Scientist: What does the binder cover on the target?

Colleague: It covers a helical, mostly greasy surface of the NifU C-terminal domain-containing protein, a bacterial iron-sulfur cluster assembly protein. V14, A17 and V18 lie on one side, and A49, L50, I53, T54, V55, A57 and G58 form the rest. D21, Q61 and R62 add polar spots. Everything here, poses and outcomes alike, is a computed prediction of binding; nothing has been measured.

Scientist: Here are the sequences. The binder is a nanobody, numbered straight along its chain.
Target: MELNQKVKKIIDGVRPAVQADGGDVELVDVNAQTGVVTVRLHGACVGCALADITVHAGLEQRLRKSIPEITAVKVTA
Starting binder: QVQLQESGGGLVQPGGSLRLSCAASGSDSDFIVMGWYRQAPGKQRELVAAILDNGRTYYADSVKGRFTISRDNAKNTVYLQMNSLKPEDTAVYYCTAADFEYLSHYWGQGTQVTVSS

Structure prediction before any mutation:
Amino acid sequence: MELNQKVKKIIDGVRPAVQADGGDVELVDVNAQTGVVTVRLHGACVGCALADITVHAGLEQRLRKSIPEITAVKVTA
Amino acid sequence: QVQLQESGGGLVQPGGSLRLSCAASGSDSDFIVMGWYRQAPGKQRELVAAILDNGRTYYADSVKGRFTISRDNAKNTVYLQMNSLKPEDTAVYYCTAADFEYLSHYWGQGTQVTVSS
């Protein structure tokens, strides 16, 4: 399974919980050279630190636990 | 079932201090984030502070330098030390926690903090 597909599968797995809180997560990019995954958050508090903390931290920890090549998750506007 | 129990709220004069505590029970999973929200009458709920299981902290700009969040992972307890309190800090403060496995958020019942002369 390609790196993008592994990352997308994990992101899709967390989307129901995020959607239940009124938001969503979009996969924007996976940089195979750096291991950095870029996502965009959607919802009532787009770009708000509140939306970042739970989803950003949880997604980053889940991705890094499951995919050794992943080094960080970035949130873009 | 996860239950969050807040304590430490009350009435305090401007410039005073309070320490909030929130103990989580009913889960043997580590919480990825624990934190505090507040809601003043007629206002939207806002994040006050959050702390990750790795110790990284986040603060609202309005409380930076005055509030300190900490956690005791062995007790699944989060604390909020509130110093230099102002009338605008008056709100119901809600404890929140999210588990690692499902990213589900849990909320306490809230504790009233009132800062008034």

Colleague: In the starting model, CDR1's I32 packs on the target's A57, G58 and Q61. In CDR2, L52 sits on A57, D53 hydrogen-bonds to Q61 and Y58 meets I53. In CDR3, F100 covers Q61, R62 and K65, L103 touches V14 and G58, and H105 reaches D21 and T54.

Scientist: Would ordering I32V/F100L give me a better binder than I have now?

Colleague: No, a worse binder is predicted, so the start stays. I32 in CDR1 and F100 in CDR3 both lie near the target's Q61. The model doesn't settle on a pose for the mutant, so no new contacts can explain the result. Both substitutions shrink a greasy side chain, and F100L also removes an aromatic ring, which may weaken the packing.

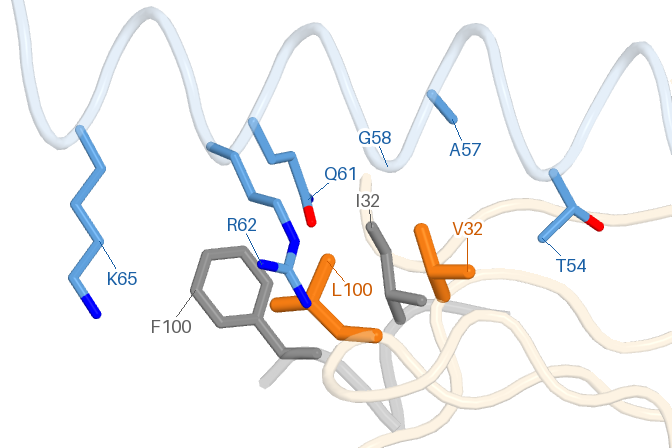
I32V and F100L near the target's T54, A57, G58, Q61, R62 and K65, with old side chains gray, new ones orange and target residues blue. Throughout, dashed lines are the polar contacts of just the one model drawn; only those that persist from model to model count as bonds in the text.

Scientist: Would L52V/F100Y hurt how this binder sticks to the target?

Colleague: No, it should help, by a large predicted margin, and both substitutions are kept. In CDR2, V52 still packs on the target's A57. In CDR3, Y100 keeps its backbone hydrogen bond to R62 and its packing on Q61, but no longer packs on R62 or K65. The binder's V33 now meets I53, though D53 loses its bond to Q61. Tyrosine's added polarity may suit the Q61 and R62 edge, but the two substitutions can't be separated.

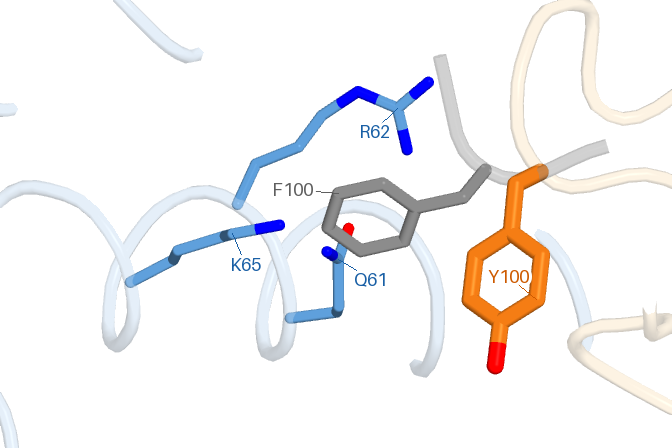
F100Y beside the target's Q61, R62 and K65.

Scientist: Is binding lost with F31L/V52L/Y100F?

Colleague: Yes, predicted binding declines sharply, and the mutant is dropped. F31, in CDR1, has no steady target contact before or after. L52 still packs on A57. F100 packs on G58 and R62 but gives up the backbone bond to R62, while L103 comes off G58. Two of the three substitutions restore starting residues, so the loss fits the previous gain, without showing which one matters.

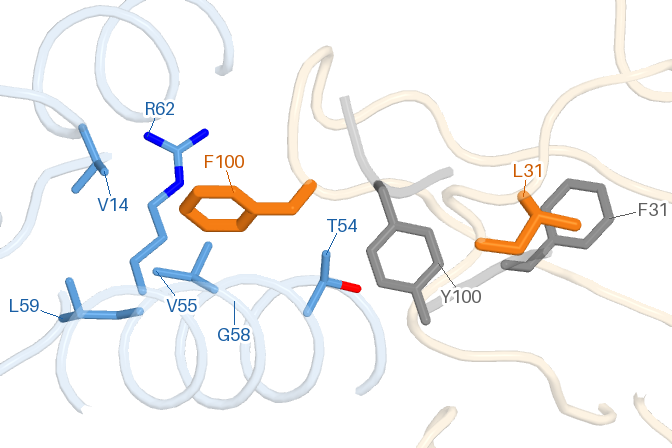
Y100F and F31L, with the old binder laid onto the new pose, near the target's V14, T54, V55, G58, L59 and R62.

Scientist: Would ordering D53N/Y102N/L103F give me a better binder?

Colleague: Yes, a better binder is predicted, and all three substitutions carry forward. In CDR2, N53 hydrogen-bonds to the target's Q61, a contact D53 lacks in the best design so far. In CDR3, residue 102 only grazes A17 either way. L103 touches T54 and G58, whereas F103 packs on V14, V18, T54, V55, G58 and R62. The larger aromatic side chain probably fills that greasy patch better, though the credit is shared.

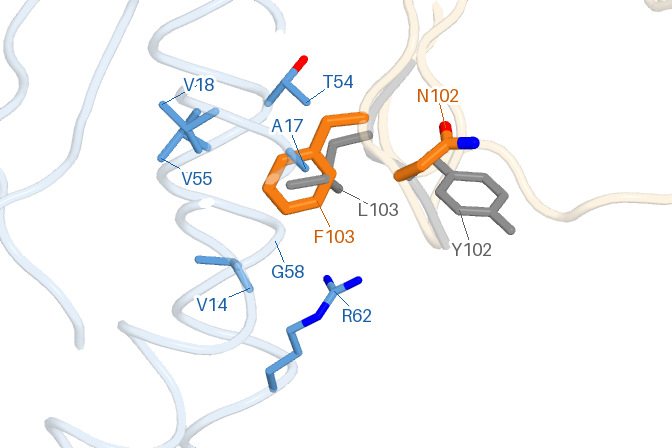
L103F and Y102N near the target's V14, A17, V18, T54, V55, G58 and R62.

Scientist: Would V52F/N102I hurt binding?

Colleague: Yes, it's predicted to hurt badly, so V52 and N102 stay. V52 packs on the target's A57, and N102 lies lightly against A17. The mutant yields no dependable pose to compare. Phenylalanine is much bulkier than valine and may not fit over A57, but N102I could also contribute.

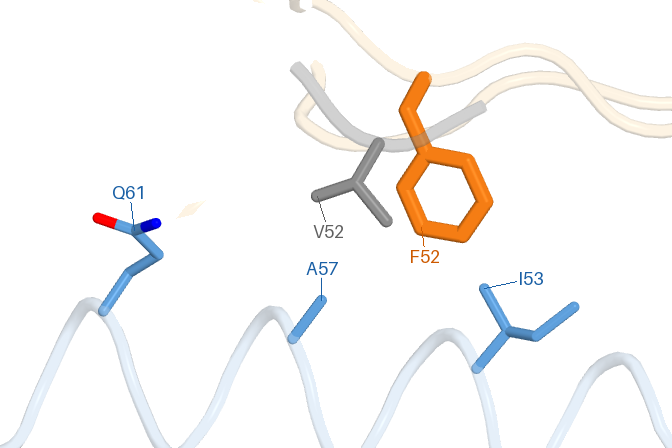
V52F near the target's I53, A57 and Q61.

Scientist: Is binding lost with V52H/N53L, both in CDR2?

Colleague: Yes, a large decline is predicted, and the mutant isn't kept. V52 offers A57 a small greasy surface, and N53 hydrogen-bonds to Q61. Histidine is more polar than valine, and leucine's side chain can't hydrogen-bond, so each substitution plausibly removes something useful. The new contacts can't be read reliably.

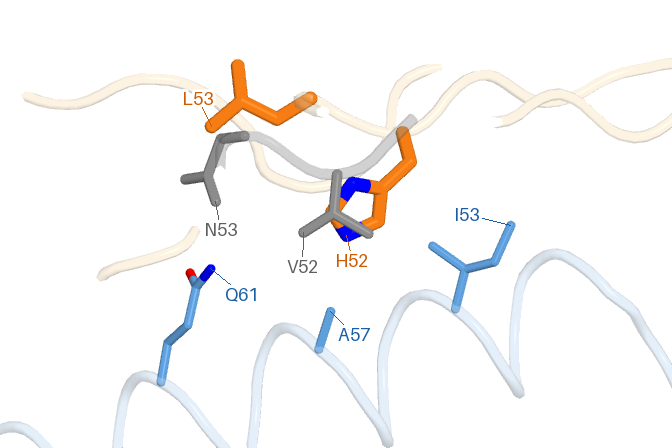
V52H and N53L near the target's I53, A57 and Q61.

Scientist: Would ordering A50N/N54T give me a better binder than the best design so far?

Colleague: No, a far worse binder is predicted, and A50 and N54 remain. Both are in CDR2: A50 lies lightly against the target's L50 and I53, and N54 lightly against Q61. There is again no settled pose. Placing polar asparagine beside two greasy target residues is a likely problem, but N54T isn't tested separately.

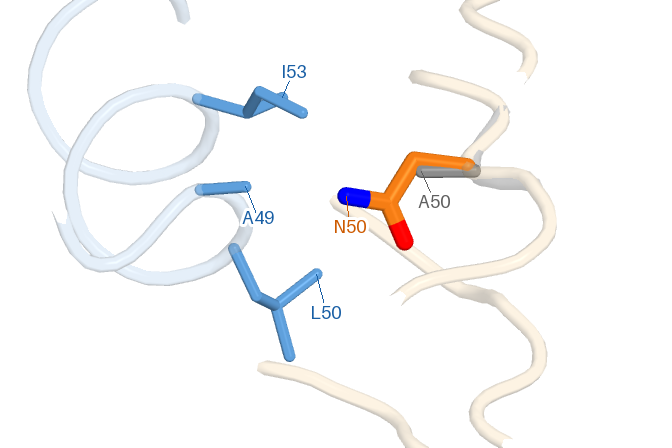
A50N, laid onto the earlier design's pose, near the target's A49, L50 and I53.

Scientist: Would N102V/F103W, in CDR3, hurt how it sticks?

Colleague: Yes, it's predicted to hurt a great deal, so N102 and F103 stay. W103 still packs on the target's V14, V18 and V55 and adds A17, but it leaves T54, G58 and R62. The backbone bonds from Y100 and E101 to R62 also disappear. Tryptophan is larger than phenylalanine and may force the loop to shift, though V102 has also lost its light touch on A17.

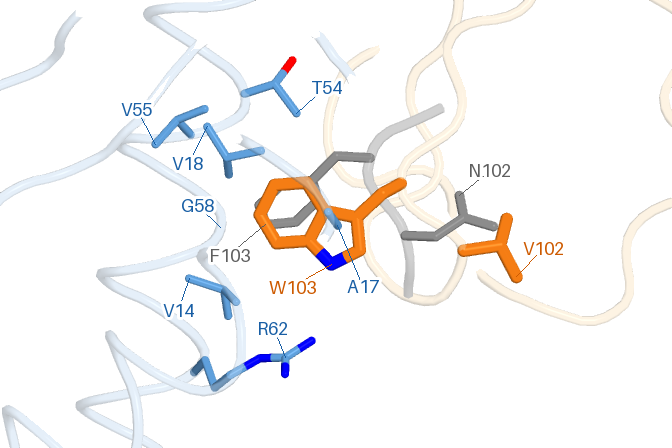
F103W and N102V near the target's V14, A17, V18, T54, V55, G58 and R62.

Scientist: Is binding lost with A98L/E101N/N102L?

Colleague: Yes, predicted binding falls steeply, and none of these CDR3 substitutions is kept. L98 still packs on the target's T54, and L102 still grazes A17. N101, however, loses the backbone bond to R62, F103 comes off R62, and H105 comes off L50. E101N also removes a negative charge near positive R62, which may matter, but the three effects are mixed.

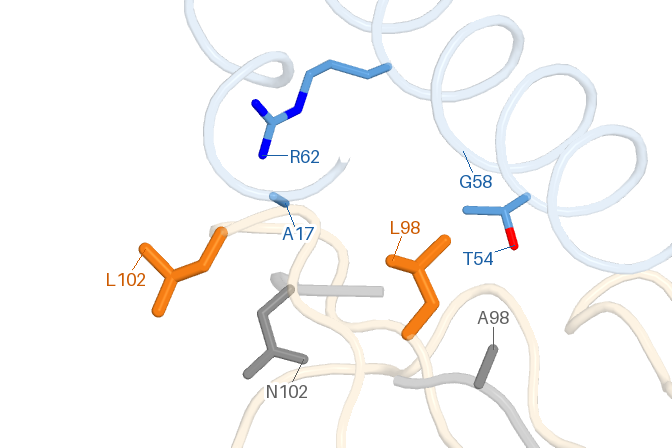
A98L and N102L near the target's A17, T54, G58 and R62.

Scientist: Would ordering I32F/F103P give me a better binder?

Colleague: No, a much worse one is predicted, and I32 and F103 stay. F32 keeps I32's contacts with A57, G58 and Q61 and adds T54. P103 packs only on D21, abandoning the whole greasy patch F103 covers. N53's bond to Q61 and both backbone bonds to R62 also go. Losing the aromatic ring at 103 is the likelier cause, as an inference.

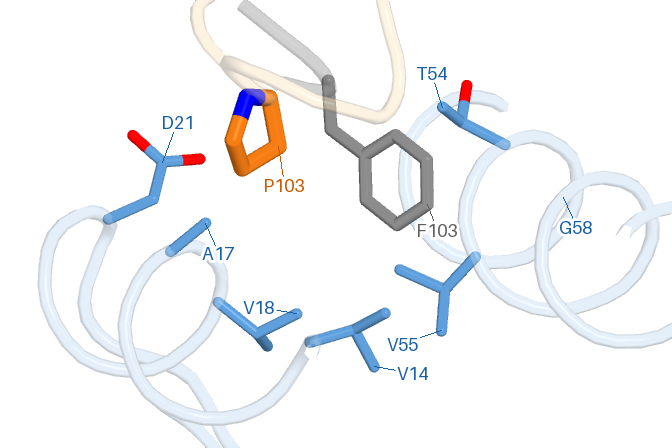
F103P near the target's V14, A17, V18, D21, T54, V55 and G58.

Scientist: Would V33L/A98Q/F103S hurt binding?

Colleague: Yes, severe harm is predicted, so the best design so far is unchanged. V33, in CDR1, packs on the target's I53 and T54; A98, in CDR3, packs on T54; F103 spans V14 to R62. The mutant's pose is unsettled. Small, polar serine can't replace phenylalanine's greasy surface, which is a plausible reason, but the other two substitutions may add to it.

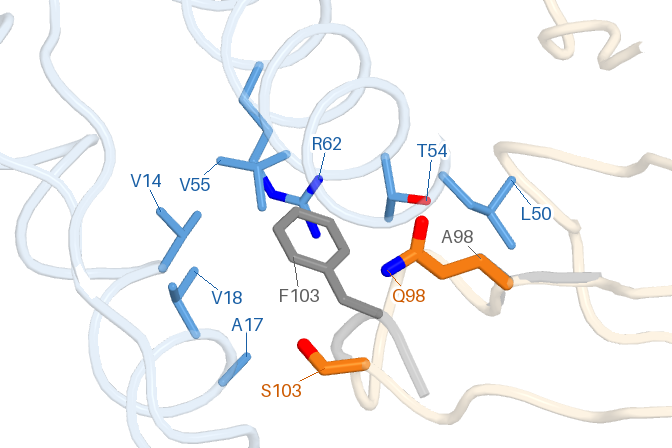
F103S and A98Q, laid onto the earlier design's pose, near the target's V14, A17, V18, L50, T54, V55 and R62.

Scientist: Is binding lost with N53S/Y100F?

Colleague: Yes, binding is predicted to decline, plainly though not drastically, and N53 and Y100 stay. S53 only grazes Q61, where N53 hydrogen-bonds. F100 gains packing on V14, T54, V55, G58, L59 and R62 but drops its backbone bond to R62. So more greasy contact doesn't guarantee a better prediction; the lost polar contacts may outweigh it.

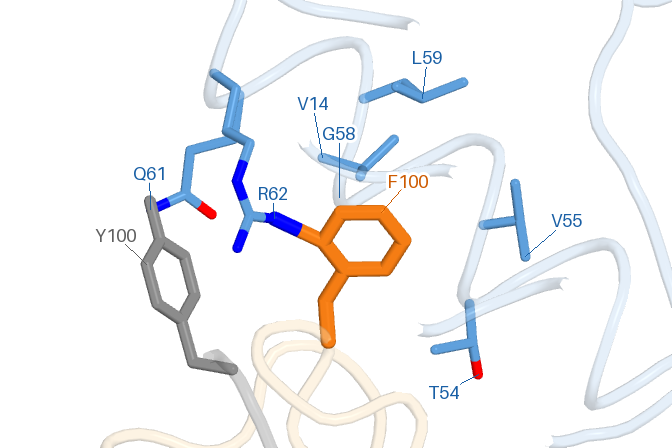
Y100F near the target's V14, T54, V55, G58, L59, Q61 and R62.

Scientist: Would ordering F31L/A50L give me a better binder than I have now?

Colleague: Yes, a better binder is predicted, and both substitutions are kept. L31 in CDR1 still has no steady target contact. In CDR2, A50 only grazes the target's L50 and I53, whereas the binder's new L50 packs on the target's A49 and L50. V33 also reaches the target's L50, although H105 leaves T54. A larger greasy side chain at 50 plausibly suits this patch, but F31L can't be ruled out as a contributor.

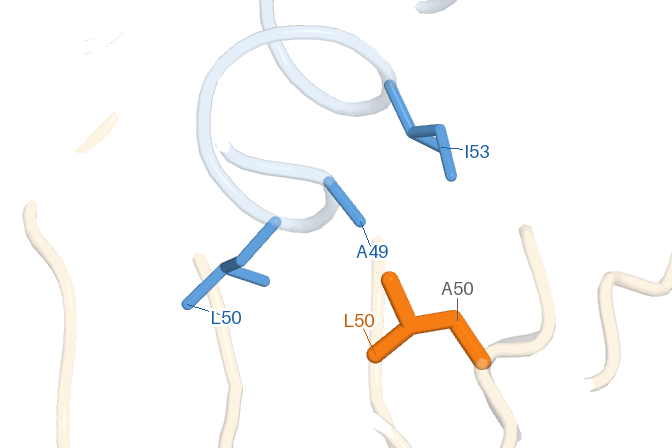
A50L near the target's A49, L50 and I53.

Scientist: Would Y58W/A98G hurt how this binder sticks?

Colleague: Yes, it's predicted to hurt strongly, and the mutant is dropped. In CDR2, W58 packs on I53 just as Y58 does. In CDR3, G98 barely meets T54, where A98 packs, and F103 loses G58. Glycine has no side chain to pack and may loosen the loop, but these modest contact changes don't fully explain so large a drop.

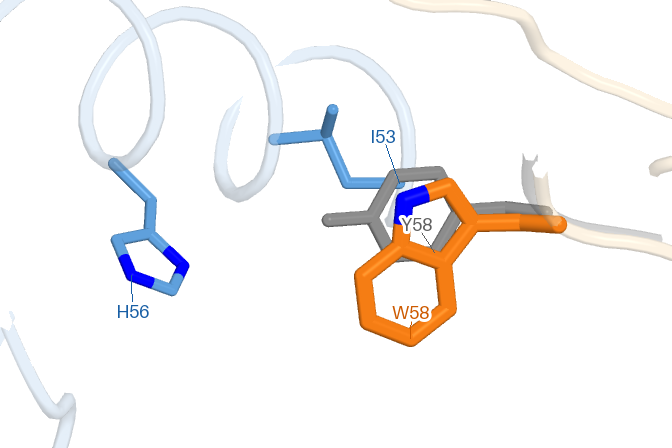
Y58W near the target's I53 and H56.

Scientist: Is binding lost with V33Q/L50V/H105A?

Colleague: Yes, a steep decline is predicted, so all three positions stay as they are. V33 packs on the target's L50, I53 and T54; the binder's L50 on A49 and L50; and H105, in CDR3, on L50 and A51. The model gives no trustworthy replacement pose. All three changes hit one greasy area, and V33Q puts a polar side chain there, a plausible but unisolated cause.

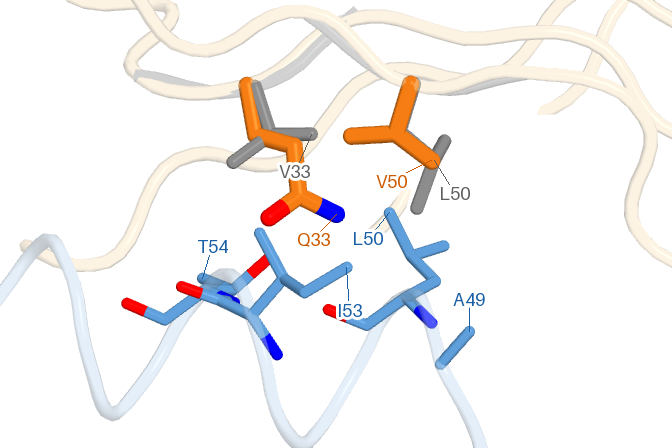
V33Q and L50V, laid onto the earlier design's pose, near the target's A49, L50, I53 and T54.

Scientist: Would ordering Y100S/F103W give me a better binder?

Colleague: No, a far worse binder is predicted, and Y100 and F103 stay. S100 keeps the backbone bond to R62 but loses Y100's packing there, as expected for a much smaller side chain. W103 gains A17 but leaves V18 and R62, and E101's backbone bond to R62 is lost.

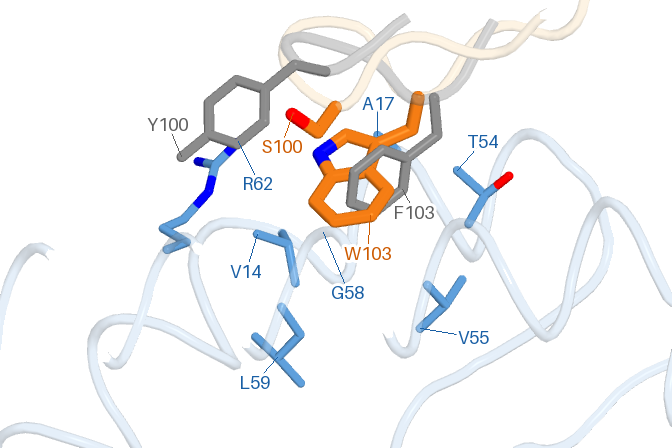
F103W and Y100S near the target's V14, A17, T54, V55, G58, L59 and R62.

Scientist: Would Y58W/N102K hurt binding?

Colleague: Yes, major harm is predicted, so Y58 and N102 remain. Y58 packs on the target's I53, and N102 grazes A17. No pose is settled enough to compare. Lysine's positive charge gains nothing obvious beside greasy A17, but Y58W may be equally responsible.

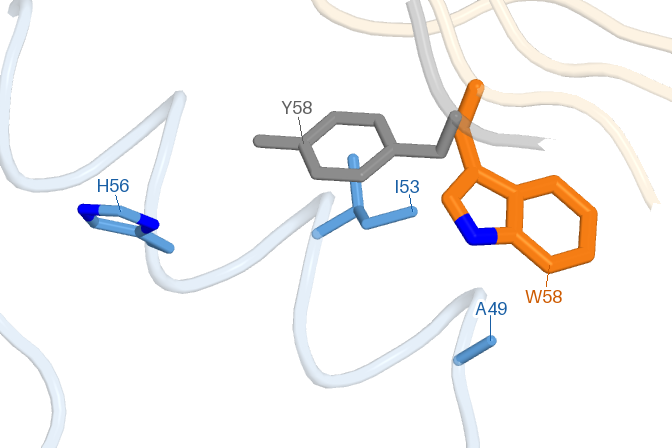
Y58W near the target's A49, I53 and H56.

Scientist: Is binding lost with I32P/L50A/Y100F?

Colleague: Yes, a large predicted decline, and the mutant isn't kept. P32 loses I32's packing on A57 and Q61. A50 merely grazes the target's L50 and I53, consistent with its smaller side chain. F100 gains T54, A57, G58 and Q61 and keeps its backbone bond to R62, yet N53's bond to Q61 and E101's to R62 vanish.

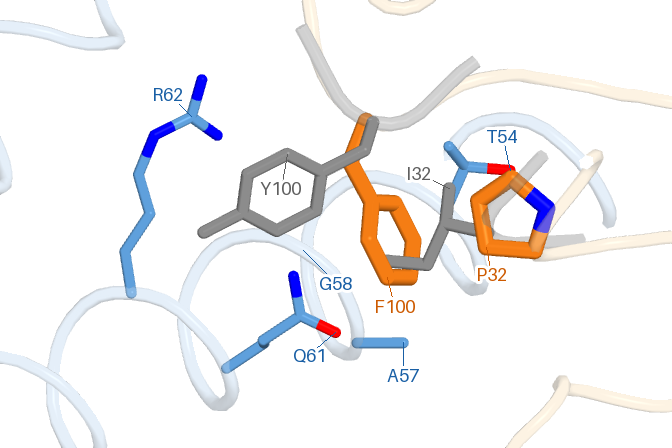
Y100F and I32P near the target's T54, A57, G58, Q61 and R62.

Scientist: So which design is best overall?

Colleague: The F31L/A50L mutant, which also carries L52V, F100Y, D53N, Y102N and L103F. It is predicted to bind far better than the start.
Final binder: QVQLQESGGGLVQPGGSLRLSCAASGSDSDLIVMGWYRQAPGKQRELVALIVNNGRTYYADSVKGRFTISRDNAKNTVYLQMNSLKPEDTAVYYCTAADYENFSHYWGQGTQVTVSS

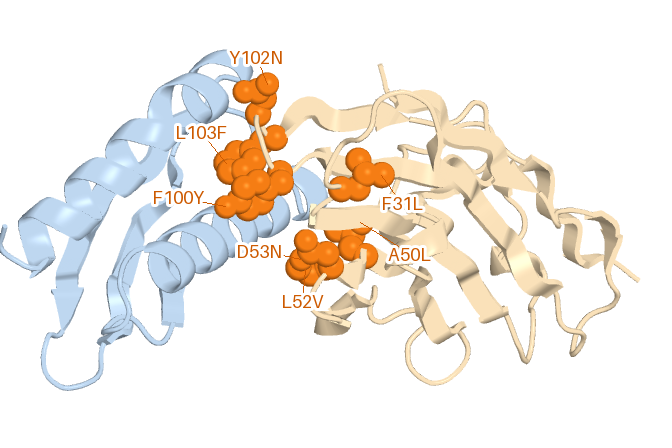
The whole final complex, target pale blue and binder pale orange, with side chains that differ from the start as orange spheres.

Scientist: What does this target want from a binder?

Colleague: The predictions favor a phenylalanine at 103, spread over V14, V18, T54, V55 and G58; tryptophan, proline and serine there all come with large losses. Around the target's L50 and I53, they favor greasy V33 and L50 with Y58 alongside, and they disfavor polar side chains at 33 and 50.

Over A57, they favor a compact V52 and an I32; leucine, phenylalanine and histidine at 52 all appear in worse mutants. A98 suits T54 better than leucine, glycine or glutamine in the mutants tried. At the polar edge, N53 bonds to Q61, while the backbones of Y100 and E101 hold R62. Tyrosine at 100 is favored over phenylalanine, even when phenylalanine makes more contacts.

At 102, asparagine is the safer choice, although its light contact doesn't explain why. Every mutant combines substitutions, so these are preferences for whole combinations, not proven effects of single residues. The advice is to keep the greasy center filled, protect the polar edge, and avoid trading one for the other.